Biochemist: The target is an AMIN domain-containing protein from Puniceicoccales: MVKSRRSLGKALLVFCAIASITASAQSVDEPVRFRLLSLFGSLSFLYETEDGPKRMYTSSSSFSSWYEAPDNRRLNFYREVPAPEPELPPVKHTLADLTLPSGPGPFLVVLMKKSDGEGLNSIILDHSLEAHPPSRYRAFNFSKRRMAVRLAEQDILLEPSGSALVNYPEGRKTWLKIAVDQPDTGWIKVVSKPRPVDNQTRSTIVILDIPPSVRDLDPIGVIVREVREQIVEGEQGSTLQ

The starting design is a 70-residue minibinder: NSKKPVKDLSREELVEVVAGILRVFNPPNDDPDDPDNVEVSDAAIEEDAKRIVDEIFAGGGSFLLAEPLQ

A model of the two together, with the target as the first chain:
């Protein structure tokens, strides 16, 4: 008998779908908040607020600062570029135009490069503690390849664009493994490393292909990013920092 | 890649996928702290893969198939 009980863990992850959504007590009359994550590099651009244009900064290694959505929840991300005629004022060049969903938020706006040029595609995720509680991993496969993940004693098959929500394990440490399904060779393990467990956090894991510009050097290459957030415990419950 | 969405795989095709994952995640390695640093026979991997796939088709199981975001 072989001991392979890890492939049979009982941490059957429930779709944390609908259930009992408990609205935050503070979200009803306050501005909807959002933050950004870029999948491909650091960005700087503008959006319109009630107080005029505001510059935003985002990167691929961390979530941005919090920003507030306008009342209509419409986000137009843009840059100012020189006009074709030198005497004219700069023109607005739209990078993304999106509307945050109804509901209290907060939201995470994930930014990707459009294949057809300079603009951005986006995915809007519910970033609330209801959607992503403390002591949970939220994993995303933003690559073009099928991924397998072993995390917190849970095995996960992630299709491209797939995602999963996984409880932290018992104990103070877990082991992260990631494999990519290669067309010619099958599964190749690309990550195997320990991770500390801190139940006062939540973690977002993002899996990407390496940029095309370096694929000749590492054709199997996979980028894995973990963004950890501290959960602030107060007298009125948990909050995001 | 293999090109069929996971939802369209036959039972036998899914066993092949799961067995491949178990093989790549369970080999011995140098790190004594890795809980998977235990030898597992090819026969045991195949039996585990079949059991996992049976559980998936029965609507349960420990192996999560994550769907694309829509």
């Amino acid at each position: 008998m072989v001991k392979s009980r890890r492939s049979l863990g009982k941490a059957l992850l429930v779709f944390c779908a609908i259930a009992s959504i408990t609205a935050s007590a503070q979200s009803v009359d306050e501005p909807v908040r959002f933050r950004l994550l870029s999948l491909f590099g650091s960005l700087s651009f503008l959006y319109e607020t009630e107080d005029g244009p505001k510059r935003m900064y985002t990167s691929s290694s961390s979530f941005s600062s919090w920003y507030e959505a306008p009342d209509n929840r419409r986000l137009n991300f843009y840059r100012e570029v020189p006009a074709p005629e030198p005497e004219l004022p700069p023109v607005k060049h739209t990078l993304a135009d999106l509307t945050l969903p109804s509901g209290p938020g907060p939201f995470l706006v994930v930014l990707m490069k459009k294949s057809d040029g300079e603009g951005l595609n986006s995915i809007i995720l519910d970033h609330s503690l209801e959607a992503h509680p403390p002591s949970r991993y939220r994993a995303f496969n933003f690559s073009k390849r099928r991924m397998a993940v072993r995390l917190a004693e849970q095995d996960i098959l992630l299709e491209p664009s797939g995602s999963a929500l996984v409880n932290y394990p018992e104990g103070r440490k877990t082991w992260l493994k990631i494999a990519v399904d290669q067309p010619d060779t099958g599964w190749i393990k690309v990550v195997s490393k320990p991770r500390p467990v801190d139940n006062q956090t939540r973690s977002t894991i993002v899996i990407l292909d390496i940029p095309p510009s370096v694929r000749d050097l590492d054709p199997i290459g996979v980028i894995v990013r973990e963004v950890r957030e501290q959960i602030v415990e107060g007298e009125q419950g948990s909050t995001l920092q | 890649n293999s090109k069929k969405p996971v939802k369209d795989l036959s039972r036998e095709e899914l066993v092949e996928v799961v067995a491949g994952i178990l093989r790549v995640f369970n080999p011995p390695n140098d790190d004594p702290d890795d809980p998977d640093n235990v030898e597992v026979s090819d026969a045991a991997i195949e039996e585990d893969a079949k059991r996992i796939v049976d559980e998936i088709f029965a609507g349960g199981g420990s192996f999560l198939l994550a769907e694309p975001l829509q």

Where do they meet?

Structural biologist: Mostly on the target's strands. The binder's first helix lies against target A148 and W187, the following loop reaches W175 and K177, and a short binder strand pairs with D155 and L157. Positions above 70 are always the target's. All structures and outcomes here are predictions of the interface, with no experiment behind them.

Biochemist: The first trial is L22S, in the first helix, where leucine grazes target R150 and D155.

Structural biologist: It is computed to be neutral. Serine makes no lasting contact, and binder V17 loses a backbone hydrogen bond to W187. The leucine probably contributes little, and the starting design remains the best so far.

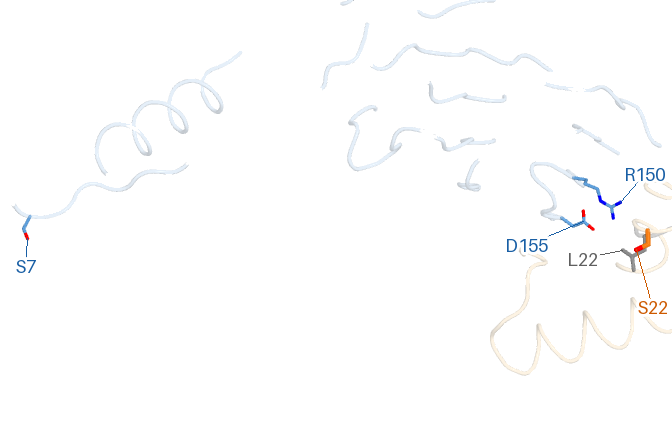
L22S near target R150 and D155, with the old side chain gray, the new one orange and target residues blue. Throughout, dashed lines are the polar contacts of just the one model drawn; a bond that most other predictions lack is treated as absent in the text.

Biochemist: What about L69F? This tail leucine packs against target F140 and S163 and forms a backbone hydrogen bond with S161.

Structural biologist: The prediction hardly moves. Phenylalanine keeps those contacts and adds I123, F142, S161 and G162 to its packing, while binder P68 leaves S161. Covering more of this patch apparently brings no net gain.

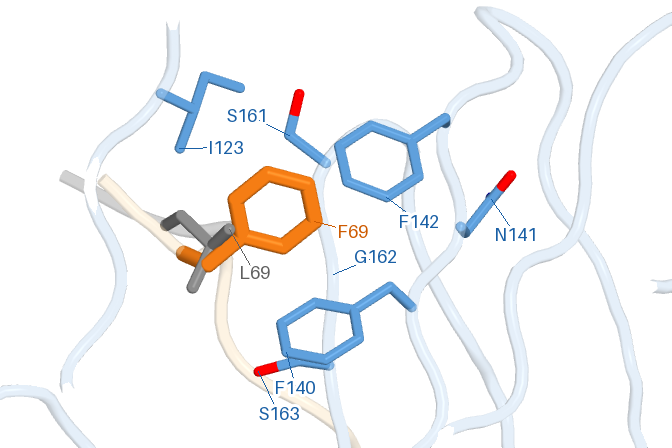
L69F with target I123, F140, F142, S161 and S163.

Biochemist: And E39A, at a loop position with no stable target contact?

Structural biologist: That is computed to be neutral too. Alanine also stays clear of the target, so the charge seems dispensable.

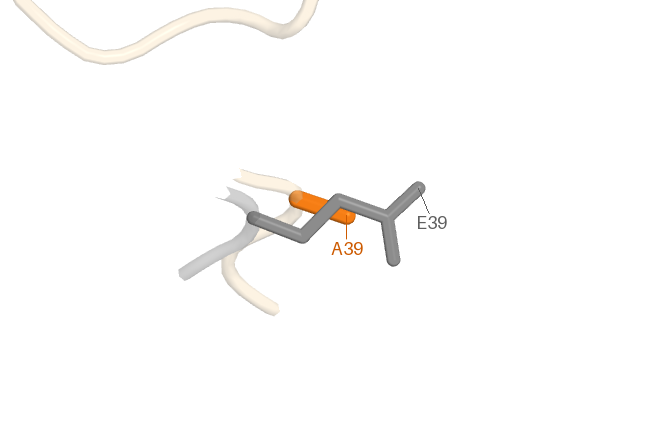
E39A, with no target residue close enough to draw.

Biochemist: Next is F25Y. This helix residue packs against target A148, V149, R150, K177, I178 and A179, with a backbone hydrogen bond to K177.

Structural biologist: It comes out level. Tyrosine retains R150 and K177 and hydrogen-bonds to the A148 backbone, but the other packing fades, as does binder N26's bond to R150. The new polar contact may offset the poorer fit.

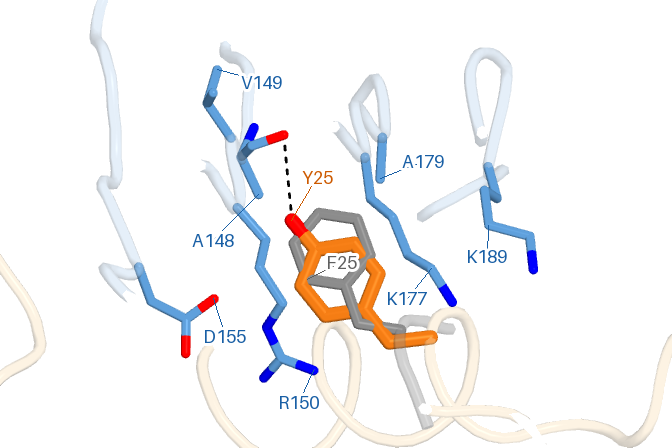
F25Y among target A148, V149, R150, K177 and A179.

Biochemist: How does V6I fare? Valine, in the N-terminal loop, rests on target L157 and E159 and has a backbone hydrogen bond to E159.

Structural biologist: No real change is computed. Isoleucine preserves these contacts, suggesting room for a slightly larger branched side chain.

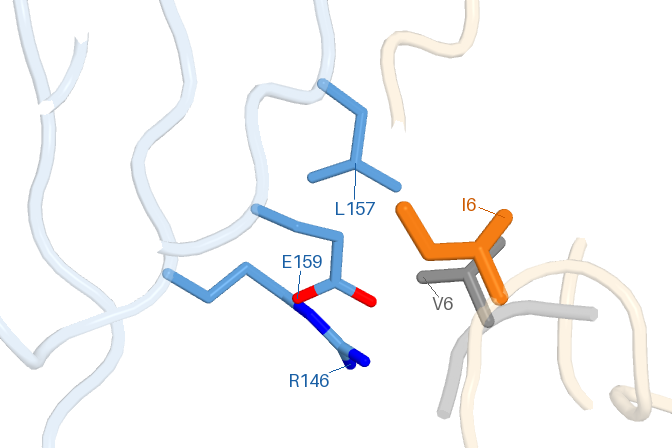
V6I beside target R146, L157 and E159.

Biochemist: Then P35D, where the loop proline lies against target W175?

Structural biologist: This replacement is computed to be unfavorable and is dropped. Aspartate only brushes W175, and neighboring binder D36 loses its salt bridge to R150 and its packing on R150 and K177. Proline's rigid ring probably shapes the loop so that D36 meets those basic residues.

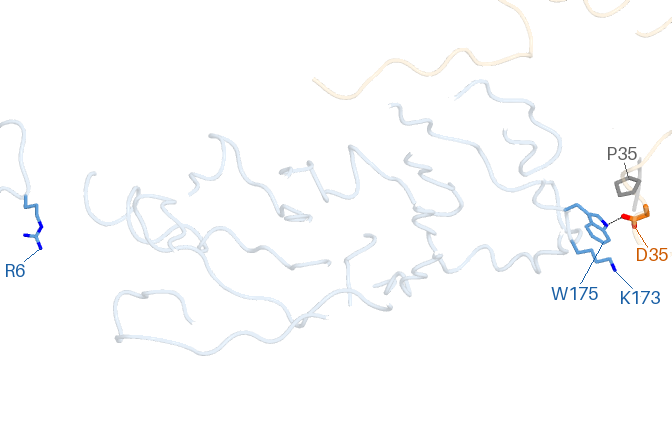
P35D near target K173 and W175.

Biochemist: What does R51K do? The arginine, in the second helix, has no persistent target contact.

Structural biologist: It is computed to be neutral. Lysine keeps the charge and likewise stays off the target, though binder L69 picks up F142.

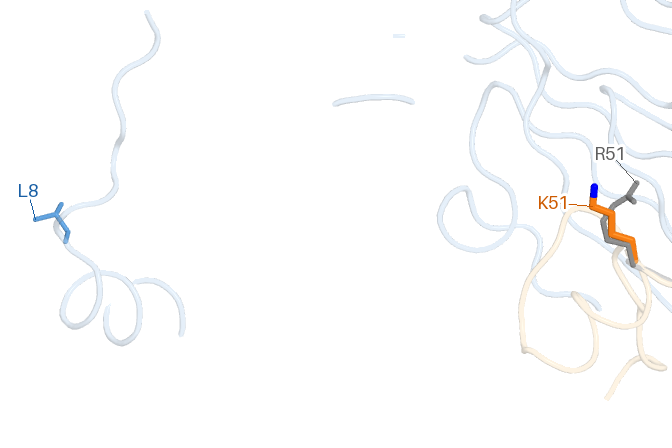
R51K with target L8.

Biochemist: And F63W, just before the binder's strand, where phenylalanine packs against target D155 and L157?

Structural biologist: The predicted interface is about as good. Tryptophan touches D155 but gives up L157, so that particular contact seems expendable.

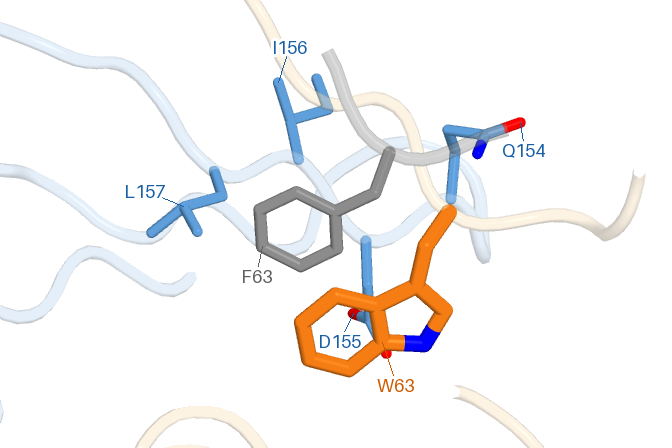
F63W beside target Q154, D155, I156 and L157.

Biochemist: The next trial combines S62I and F63Y. Serine's backbone hydrogen-bonds to target Q154, next to that same phenylalanine.

Structural biologist: Together they are computed to be neutral, although the binder shifts. I62 grazes target F15 and C16, while Y63 packs on target F15 and E159 and hydrogen-bonds to E159. Binder L64 loses its strand pairing, and binder V40 and D48 meet target L8. New contacts may compensate for lost ones, but the two replacements cannot be judged separately.

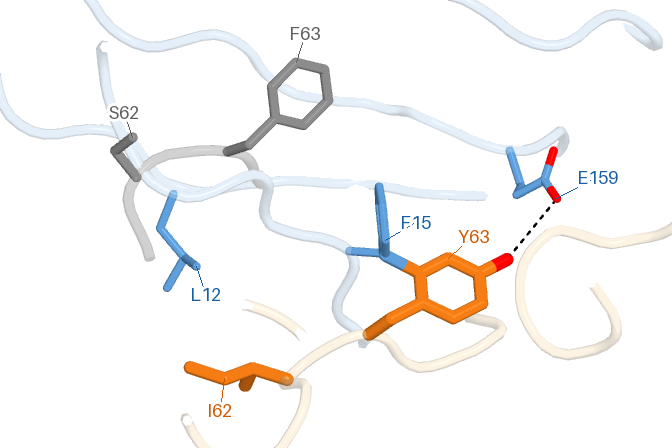
S62I and F63Y with target L12, F15 and E159, the old binder laid onto the new pose.

Biochemist: What of G20F, where the helix glycine just skims target W187?

Structural biologist: It makes little predicted difference. The ring packs against G186 and W187, while binder V17 loses its bond to W187. There seems to be space for bulk, but no reward.

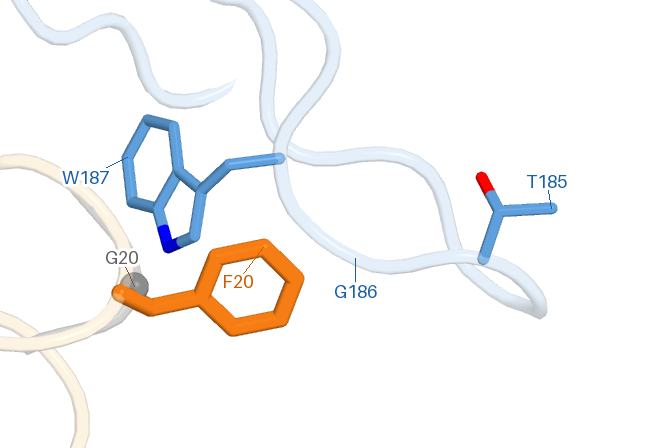
G20F next to target T185, G186 and W187.

Biochemist: Now P68H. This tail proline sits against target E159 and S161.

Structural biologist: The computed outcome is unchanged. Histidine holds no regular contact, which suggests the proline's packing matters little.

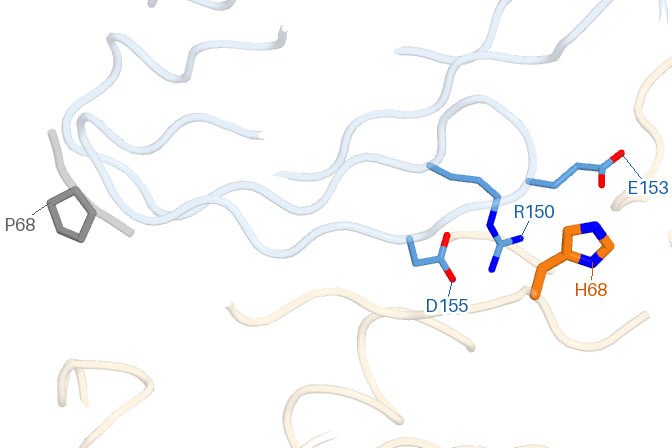
P68H with target R150, E153 and D155, the old binder laid onto the new pose.

Biochemist: How about D34M with L69S? The loop aspartate packs on and hydrogen-bonds to target W175 and forms a salt bridge with K177. L69 has its contacts with F140, S161 and S163.

Structural biologist: The pair is computed to be neutral, with a shifted pose. Neither new residue stays on the target, and binder P35 and D36 lose their packing on W175 and R150, respectively. Binder F25 gains a backbone hydrogen bond to R150. The contacts don't explain why so much loss is tolerated.

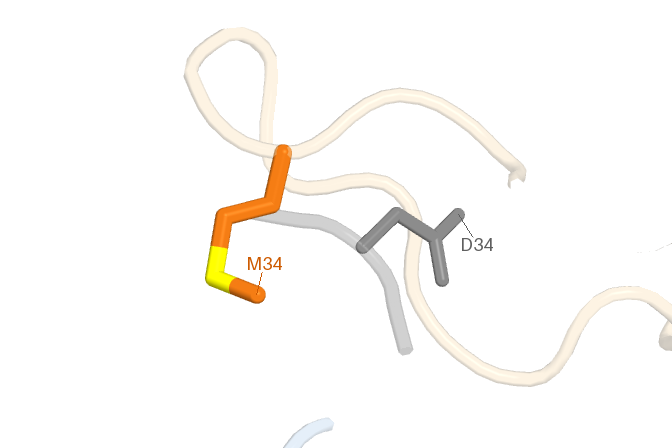
D34M, the old binder laid onto the new pose, with no target residue close enough to draw.

Biochemist: And A44E, at a second-helix position that makes no sustained contact?

Structural biologist: Again the prediction is level. Glutamate finds no partner either, so its charge probably goes unused. The starting design is still the best so far.

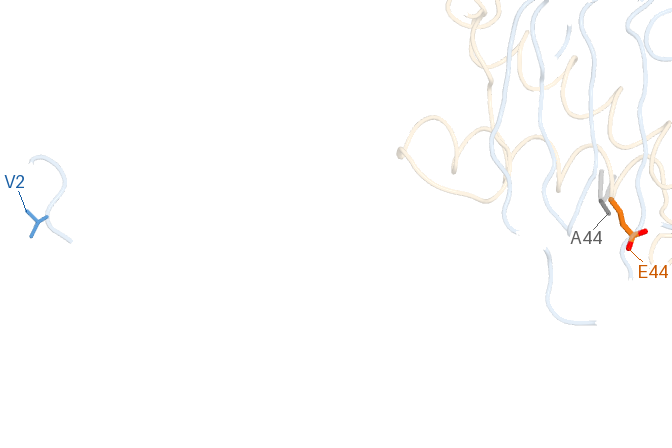
A44E with target V2.

Biochemist: What happens with L69Q, replacing the leucine on target F140, S161 and S163?

Structural biologist: It is computed to be favorable and becomes the best design so far. Yet glutamine makes no stable target contact, so contacts don't account for the gain. A polar residue may suit an exposed tail, but serine gave no gain alongside D34M, so polarity alone is an uncertain explanation.

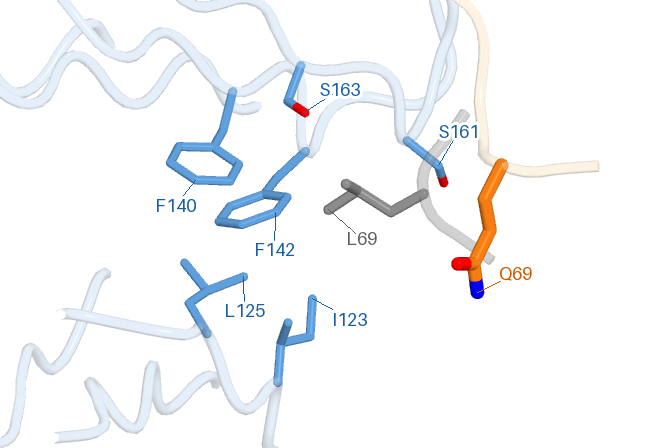
L69Q near target I123, L125, F140, F142, S161 and S163.

Biochemist: On that design come N1S and V6L. The terminal asparagine has no lasting contact, and valine packs on target L157 and E159.

Structural biologist: They are computed to be neutral and are not kept. Serine stays free, while leucine adds R146 to valine's packing partners. Binder E67 and P68 gain E159, but V24 loses I188 and K189, and F63 loses L157. Gains and losses may cancel.

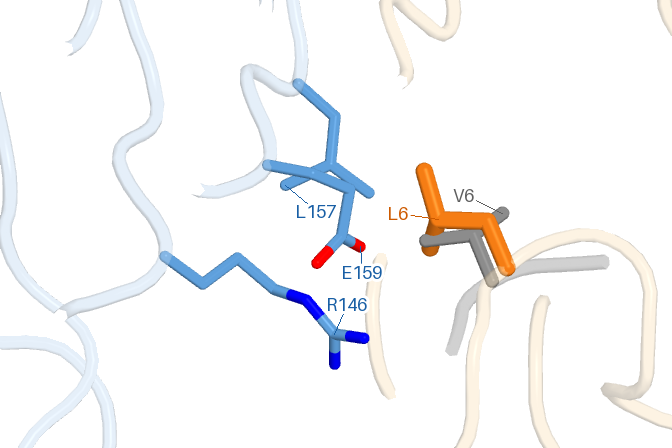
V6L beside target R146, L157 and E159.

Biochemist: And N1S alone, replacing that unengaged asparagine?

Structural biologist: The predicted result matches the best design so far, which stays. Serine merely brushes target K144, probably too lightly to matter.

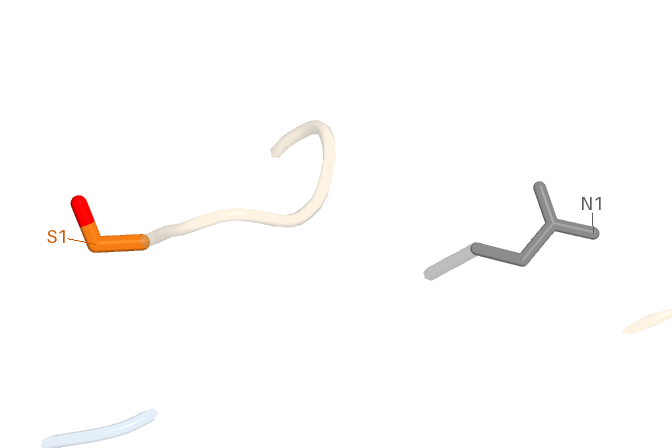
N1S, the old binder laid onto the new pose, with no target residue close enough to draw.

Biochemist: What about N1S with S2I? N1 is free, and the backbone of S2 hydrogen-bonds to target R146.

Structural biologist: This pair is computed to be favorable, and both replacements join L69Q in the best design so far. I2 keeps the R146 bond, and S1 lightly touches the target from D181 to D184. Since N1S alone is neutral, the gain points to S2I, although it may need S1 beside it. Branched isoleucine could favor an extended backbone that presents the hydrogen bond well, but the contacts don't establish that.

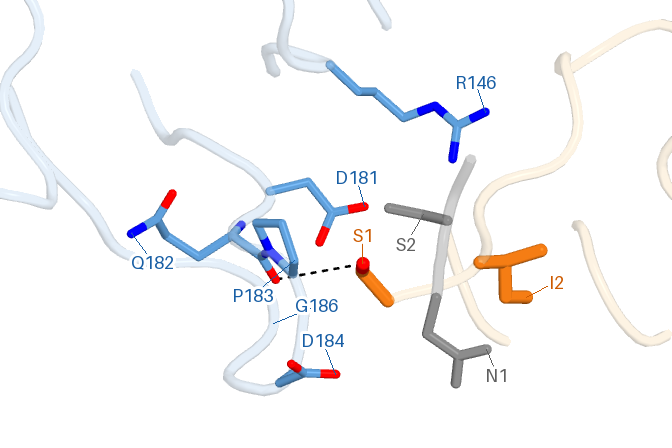
N1S and S2I near target R146, D181, Q182, P183 and D184.

Biochemist: Then V6I with F25P? Valine contacts target L157 and E159, while phenylalanine packs on A148 to R150 and K177 to A179 and bonds to K177 through its backbone.

Structural biologist: The combination is computed to be strongly unfavorable, and no reliable bound arrangement emerges. V6I was neutral in the starting design, so F25P is the likely cause. Proline removes the aromatic ring that tyrosine preserved, lacks a backbone amide hydrogen and tends to distort helices.

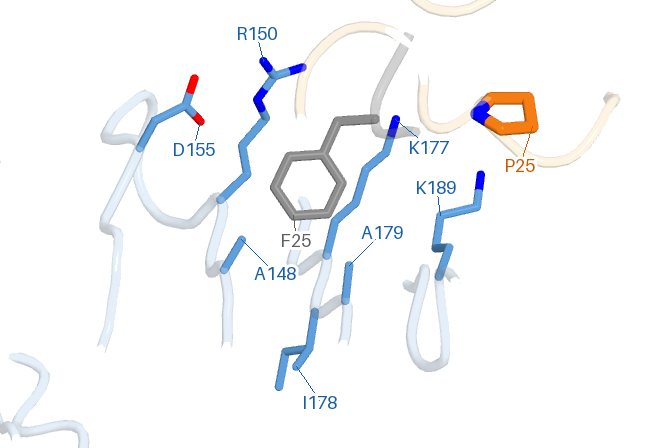
F25P laid onto the earlier design's pose, among target A148, R150, K177, I178 and A179.

Biochemist: Which design is best overall?

Structural biologist: The one carrying N1S, S2I and L69Q, which improves on the start and has a confidently predicted interface: SIKKPVKDLSREELVEVVAGILRVFNPPNDDPDDPDNVEVSDAAIEEDAKRIVDEIFAGGGSFLLAEPQQ

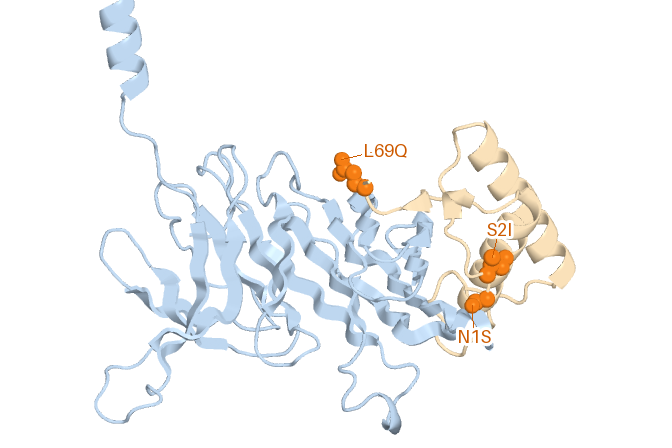
The final complex, with the target pale blue, the binder pale orange and side chains that differ from the start as orange spheres.

Biochemist: So what does this target want from a binder?

Structural biologist: The predictions favor an aromatic residue at binder position 25, against target R150 and K177, with nonpolar I21 and V24 on W187. They favor proline at 35, by W175, and an acidic D36 facing R150 and K177. Binder L64 and A66 pair through their backbones with the target strand around L157, and position 6 accepts a medium-sized aliphatic side chain there. At the ends, they favor S1 with I2, whose backbone meets R146, and glutamine at 69. Extra bulk at 20, 63 or 69 brings no predicted gain, nor do the replacements at 39, 44 and 51. What they warn against is aspartate at 35 and, most likely, proline at 25.